The target is a DNA binding HTH domain-containing protein from an Acidobacteriota bacterium.

Target sequence: MRNRLEMIIAEMLEMGIRLPLARKDFEKAYLRLALEKNHGHRLATARSLGIHRNTLKNKLVKHRLSAISGNGKGRVRRAGEADSPRRKN

Starting binder: MKKISLKEALREAKYILKTAKTPSELARGFARLIKRPEKLPEKAERLFRKAYRYGYLLARIAENIGFDDGEEREHFERTKKEFLKELKKLEKQ

Co-folded model of the target and the binder:
């Protein structure tokens, strides 16, 4: 008997959802839920996911999750920074 | 409840496929069509349920990652054309 994840994947395949779309959907949902579990704290989230914090940062930008979790407390973007965490990709 | 023939049900399904601009609209259109009281042949019912499930699944994905990516919209439009091809096969029967 298939588990819940395999049932979802089987439905995606049946419906013709291509791998790039399925990867994007899964990864964004996984990252969002991990951030929620860690109360938006990026370092703790990266540790819980087993990835470097810079890797998490890049993935959050890619998936437009930076606004939800884009600031650990105490970090302030100052004059001289070229990019805002708010920018959507 | 209003009775409709298989031919009328297929015509409405084609209209939904041609006019739905979002996965949510596709899912809602087929949800309403499936709820009609007319009993459909198994092949038509399966096709209608598949179109509903596709629209629902893609609408949930769109809620998560958006829908204005060209690849997602292209997939949606291509898949609607595939459903239209299947509907036309049923009309020939």
């Amino acid at each position: 008997m298939r588990n819940r994840l395999e049932m979802i994947i089987a439905e995606m395949l049946e419906m013709g959802i291509r791998l790039p779309l399925a990867r994007k959907d899964f990864e964004k949902a996984y990252l969002r839920l991990a951030l929620e579990k860690n109360h938006g704290h990026r370092l703790a989230t990266a540790r819980s996911l087993g990835i470097h914090r810079n890797t998490l940062k890049n993935k959050l930008v890619k998936h437009r999750l930076s606004a939800i979790s884009g600031n650990g407390k105490g970090r302030v973007r100052r004059a001289g920074e070229a990019d805002s965490p708010r920018r959507k990709n | 409840m209003k009775k409709i023939s298989l031919k009328e049900a297929l015509r409405e399904a084609k209209y939904i496929l041609k006019t739905a601009k979002t996965p949510s609209e596709l899912a809602r259109g087929f949800a309403r069509l499936i709820k009609r009281p007319e009993k459909l042949p198994e092949k038509a019912e399966r096709l209608f349920r598949k179109a509903y499930r596709y629209g629902y699944l893609l609408a949930r994905i769109a809620e998560n990652i958006g829908f204005d990516d060209g690849e997602e919209r292209e997939h949606f439009e291509r898949t609607k054309k595939e459903f239209l091809k299947e509907l036309k096969k049923l009309e020939k029967q």

All structures and binding changes below are computed predictions, and none has been checked by measurement.

With R53K + D69Y, predicted binding is on par with that of the starting binder, which remains the parent. In helix 3, the binder's Arg53 forms salt bridges with target Glu11 and Glu14 and lies against target Met15, and lysine keeps only the Met15 contact. In the following loop, Tyr69 gives up the salt bridge from Asp69 to target Lys24. The binder's Glu71 and Glu72 now pair with target Arg18, which may offset these losses.

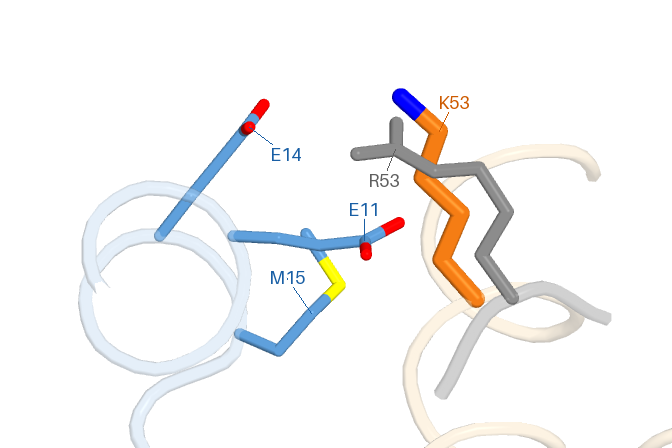
R53K near target Glu11, Glu14 and Met15, with the old side chain in gray, the new one in orange and target residues in blue. In every panel, a dashed line is a polar contact in that particular model; the description keeps to bonds found in a majority of the models.

After Y54M + I65D, the binder likely binds much more loosely and can no longer be placed reliably on the target. In the parent's helix 3, Tyr54 rests on target Met15, and Ile65 sits against target Leu21, Lys24, Asp25 and Lys28. Aspartate would replace that hydrophobic packing with a negative charge near Asp25. That is a plausible cause, though Met54 may share the blame.

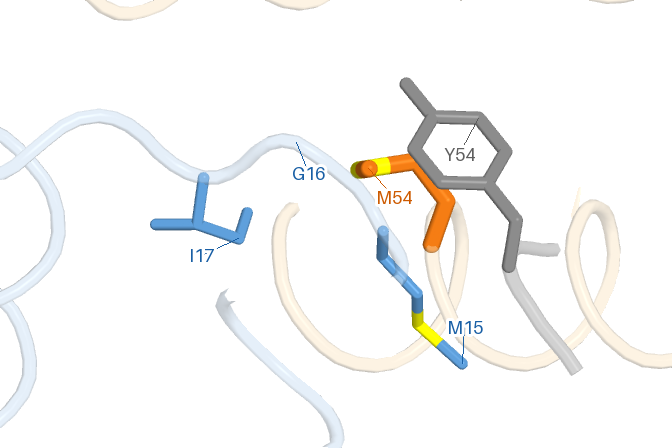
Y54M with target Met15, Gly16 and Ile17.

The binder carrying R78Y + E82R is predicted to outperform the parent and takes its place. Both positions are in helix 4. Arg78 sits close to target Arg18, so a neutral tyrosine probably relieves repulsion between the positive charges. Neither new side chain holds a lasting contact in this model, and the two effects cannot be separated.

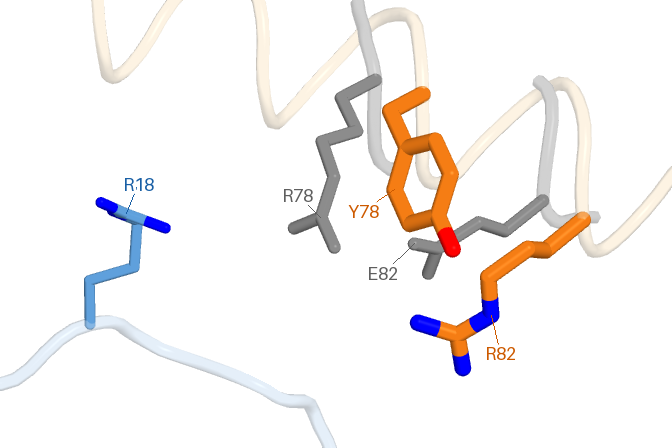
R78Y + E82R beside target Arg18.

If you make Y54V + I65V, predicted binding stays put, and so does the parent. Val54 still touches target Met15, while Val65 loses target Leu21 but keeps Lys24, Asp25 and Lys28. The binder's Leu58 also comes into contact with target Ile17. Smaller hydrophobic side chains seem adequate at both positions.

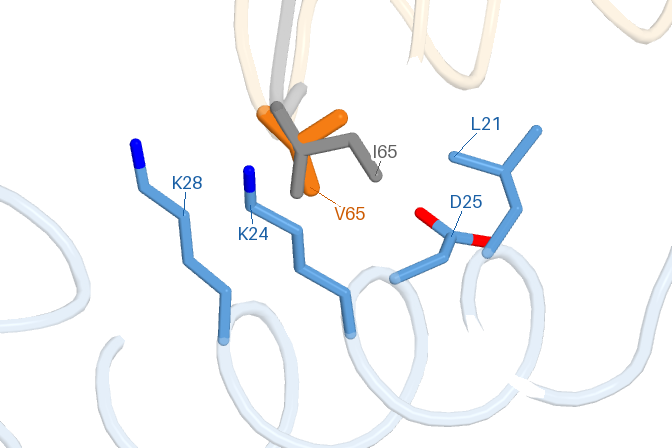
I65V with target Leu21, Lys24, Asp25 and Lys28.

The R53V + H75Y variant's predicted affinity drops sharply, and no dependable bound structure emerges. Valine lacks the length and charge with which Arg53 reaches target Glu11 and Glu14. In helix 4, the parent's His75 hydrogen bonds to the backbone of target Gly16 and leans on target Arg18, where a larger ring may not fit. Either mutation could be responsible.

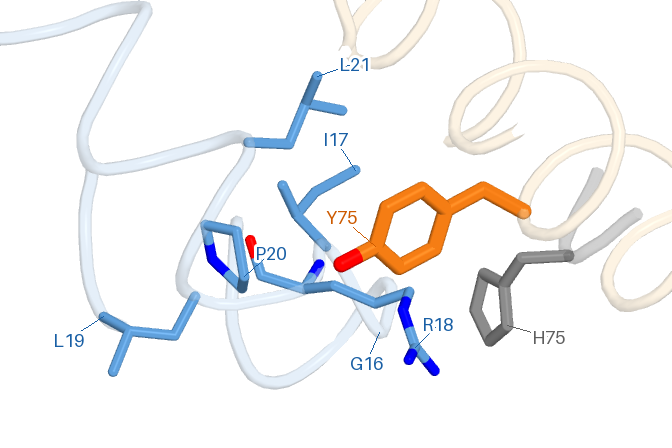
H75Y, laid onto the parent's pose, with the target stretch from Gly16 to Leu21.

Predicted binding after K50H + N64S is far worse than the parent's. His50, in helix 3, keeps the contact Lys50 has with target Met15 and adds a hydrogen bond to the backbone of target Glu14. The visible loss is further along that helix. Asn64 hydrogen bonds to both the side chain and backbone of target Asp25 and packs against target Lys28. Serine loses the bond to the Asp25 backbone and the Lys28 packing, so it may be too short, although the lost charge at position 50 could also matter.

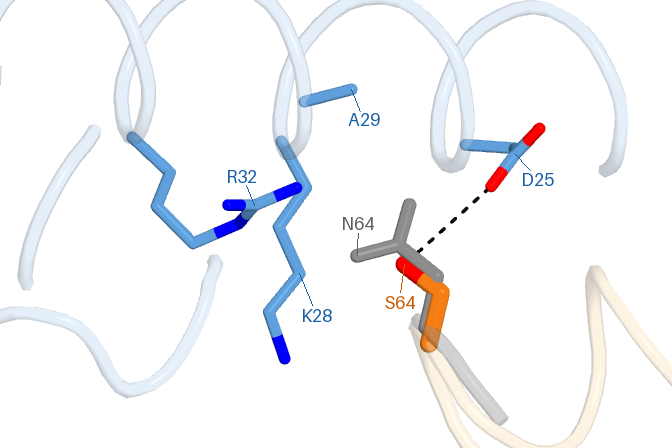
N64S with target Asp25, Lys28, Ala29 and Arg32.

After K50V + R53H, the binder likely binds far more weakly, and its position on the target is uncertain. In the parent, Lys50 and Arg53 both lie against target Met15, with Arg53 also pairing with target Glu11 and Glu14. Shorter, largely uncharged replacements probably cover the methionine less well and leave this acidic patch without a partner.

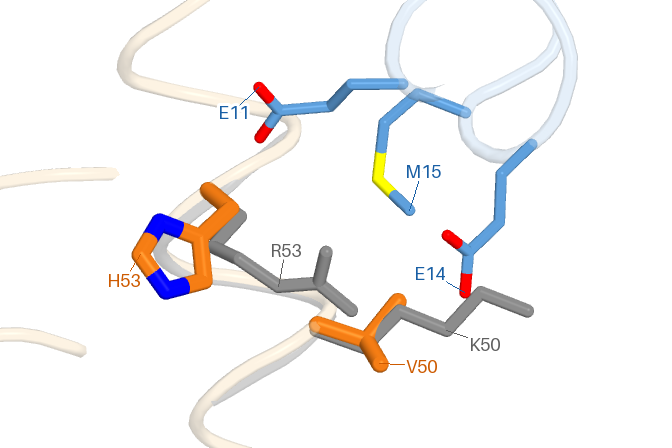
K50V + R53H, laid onto the parent's pose, with target Glu11, Glu14 and Met15.

With Y54V + H75Q, the binder beats the parent in predicted binding and becomes the new parent. Gln75 keeps the hydrogen bond to the target's Gly16 backbone, adds one to the Arg18 backbone, and packs against target Ile17 and Leu21. A slim, flexible amide can both donate and accept hydrogen bonds, which suits an exposed loop backbone. Val54 stays on target Met15, and the binder's Leu58 and Tyr78 settle against target Ile17 and Arg18, respectively. Since Y54V made little difference alongside I65V, glutamine is the likelier contributor, but it is not tested alone.

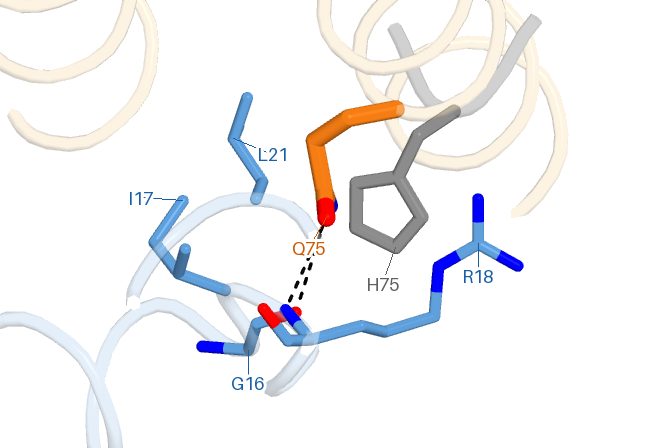
H75Q with target Gly16, Ile17, Arg18 and Leu21, the old binder laid onto the new pose.

If you make A59S + D69Q, predicted binding goes down. Position 59, in helix 3, has no regular target contact as either residue. Gln69 loses the packing and salt bridge that Asp69 has with target Lys24, although the binder's Glu72 takes over the charge pairing. Asp69 was replaced earlier without a net penalty, so the contacts do not fully explain this drop.

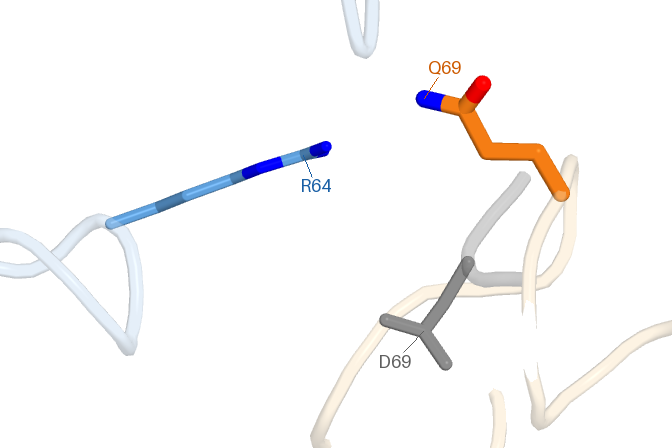
D69Q with target Arg64, the old binder laid onto the new pose.

The R60K + I65V variant's predicted affinity is maintained, and the parent stays. The swap at position 60, in helix 3, keeps the charge, and neither residue engages the target consistently here. Val65 retains the packing of Ile65 against target Lys24 and Lys28 and also touches Asp25. Again valine appears to be enough.

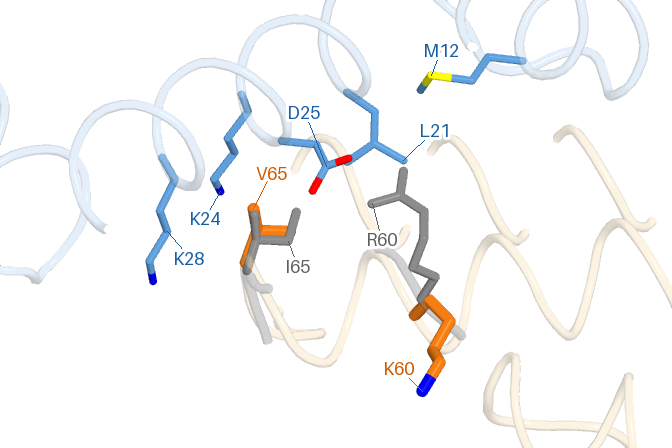
R60K + I65V with target Met12, Leu21, Lys24, Asp25 and Lys28.

Predicted binding after E45D + F67E is about level with the parent's. Position 45 is in helix 3 and position 67 in the loop after it, and neither has a persistent target contact before or after. That fits the lack of a net effect.

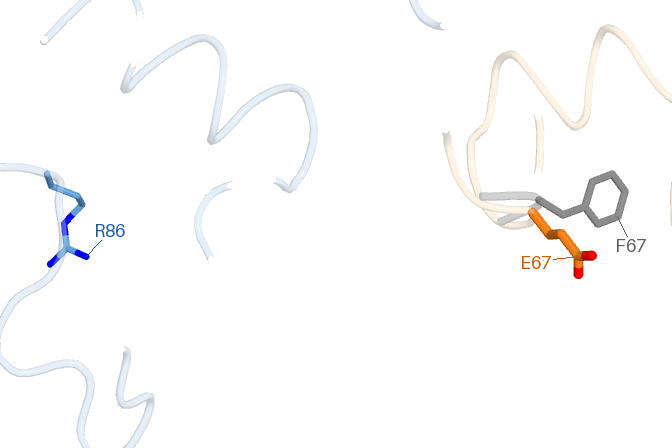
F67E with target Arg86.

After E63L + E71Y, the binder likely binds as before. Position 63, in helix 3, stays off the interface. In helix 4, Glu71 only grazes target Pro20, Leu21 and Lys24, whereas tyrosine packs against them. The added contact brings no net gain, so neither mutation is kept.

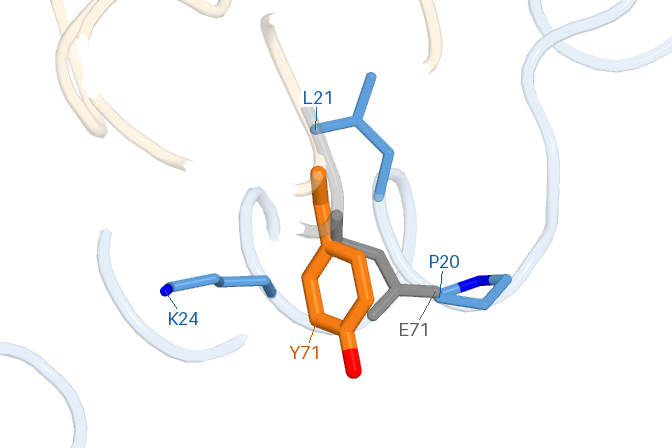
E71Y with target Pro20, Leu21 and Lys24.

The binder with R28H + E71M is expected to match the parent, which again stays. The binder's position 28 is in helix 2 and does not engage the target. Met71 lies against target Pro20 and Leu21, and the salt bridge to target Lys24 passes from the binder's Asp69 to its Glu72. As with tyrosine, extra packing at position 71 seems to buy little.

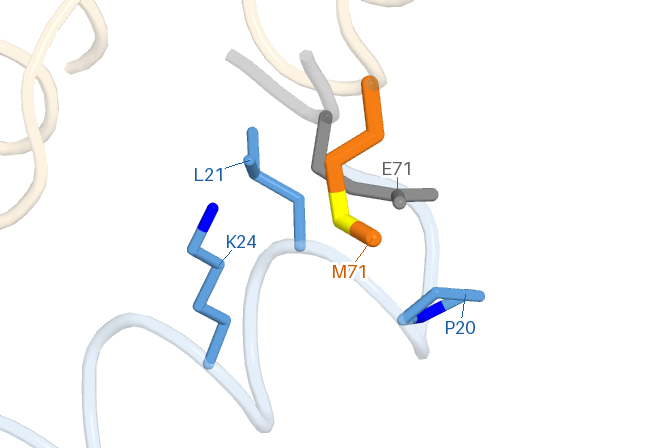
E71M with target Pro20, Leu21 and Lys24.

If you make R53F + V54I, predicted binding falls steeply. Ile54 keeps target Met15 and adds Ile17, but Phe53 loses the arginine's salt bridge to target Glu14 and only brushes Met15. Position 53 is the more obvious suspect, since a rigid, uncharged ring is a poor substitute for a long, positive chain beside glutamates.

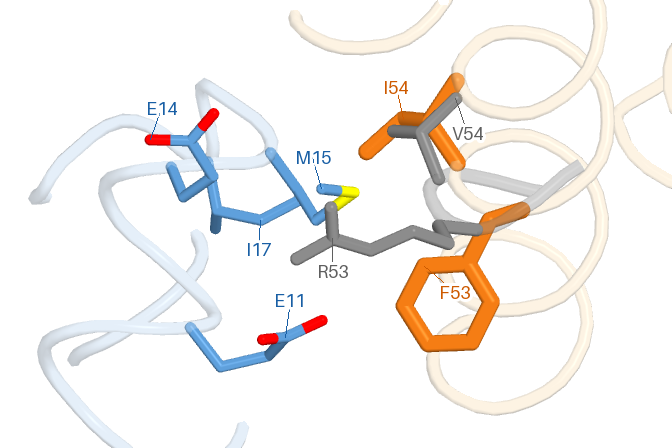
R53F + V54I with target Glu11, Glu14, Met15 and Ile17.

The R60L + N64R variant's predicted affinity decreases. Leu60, like the parent's Arg60, has no stable target contact. Arg64 in the binder makes a salt bridge with target Asp25 and a backbone hydrogen bond to target Arg32, but the asparagine's hydrogen bonds to Asp25 and Lys28 are gone. Taken with the serine result, this suggests that the size and geometry of asparagine matter more than an added charge pair.

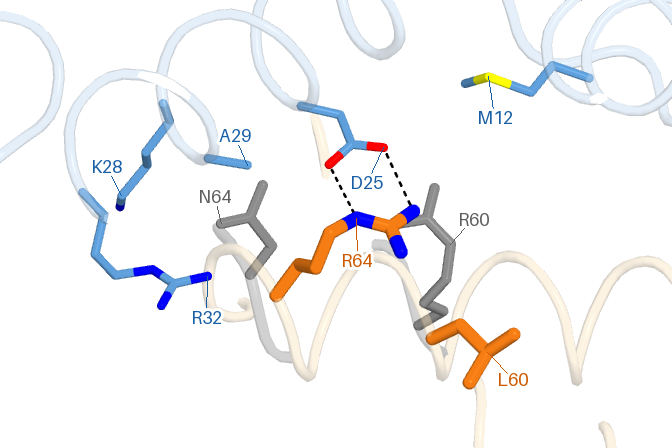
R60L + N64R with target Met12, Asp25, Lys28, Ala29 and Arg32.

Predicted binding after Y56R + K92A is better than the parent's, so both mutations are carried forward. Neither position 56 in helix 3 nor position 92 at the end of helix 4 holds a target contact before or after. The contacts do not explain this gain.

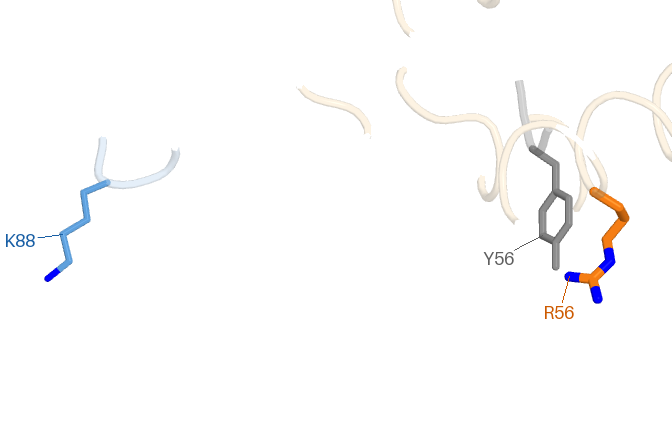
Y56R with target Lys88.

After R53H + Q75W, the binder likely binds much less tightly. His53 loses both the salt bridge to target Glu14 and the packing on target Met15. Trp75 spreads over target Gly16, Ile17, Arg18 and Leu21 but makes none of the glutamine's hydrogen bonds to the backbone. The binder's Asp69 also lets go of target Lys24. The added bulk apparently cannot make up for these losses.

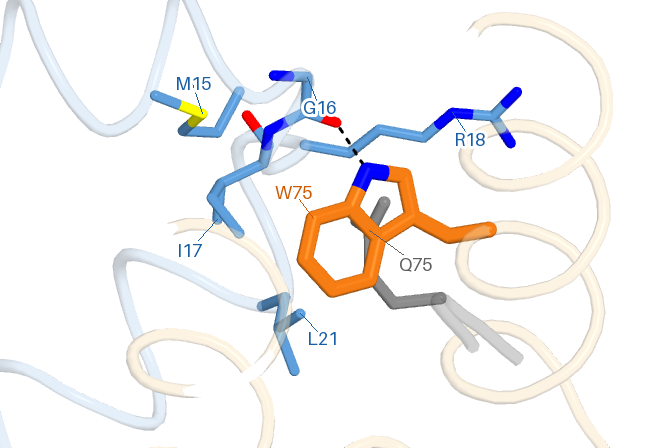
Q75W with target Met15, Gly16, Ile17, Arg18 and Leu21.

The best design carries Y54V + Y56R + H75Q + R78Y + E82R + K92A. It is predicted to bind far better than the starting binder, with a confidently modelled interface.

Final binder: MKKISLKEALREAKYILKTAKTPSELARGFARLIKRPEKLPEKAERLFRKAYRVGRLLARIAENIGFDDGEEREQFEYTKKRFLKELKKLEAQ

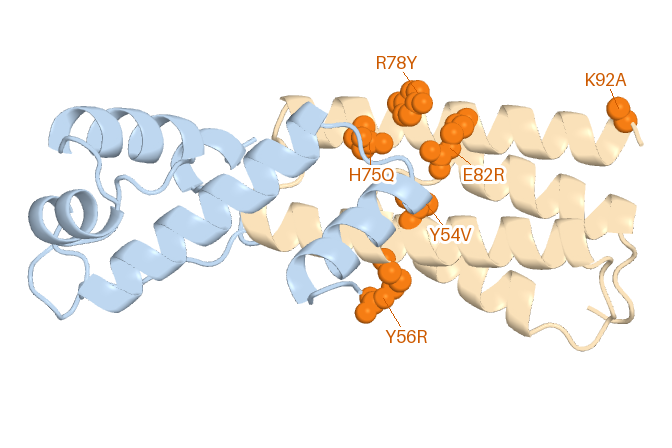
The whole final complex, with the target in pale blue, the binder in pale orange and side chains that differ from the start as orange spheres.

The predictions favor a binder whose helix 3 covers target Met12, Met15, Ile17 and Leu21 with aliphatic side chains, here Val54, Leu57, Leu58 and Ile61. Position 65 suits isoleucine or valine against target Lys24 and Lys28. Long, positive side chains at binder positions 50 and 53 suit target Met15 and the neighboring Glu14. Lysine is tolerated at 53, whereas every variant with valine, histidine or phenylalanine there is predicted to be far worse, though each also carries another mutation.

The favored polar anchors are amides: Asn64 against target Asp25 and Lys28, and Gln75 on the backbone of target Gly16 and Arg18. A neutral Tyr78 suits target Arg18, and in the final model the binder's Arg82 hydrogen bonds to the target's Met15 backbone. An acidic residue near target Lys24 is a recurring feature, but which one supplies the charge can vary. Extra packing at position 71 shows no predicted benefit. With the caveat that all mutations come in pairs, the predictions argue against aspartate at 65, serine or arginine at 64, large aromatics at 75, and a positive charge at 78.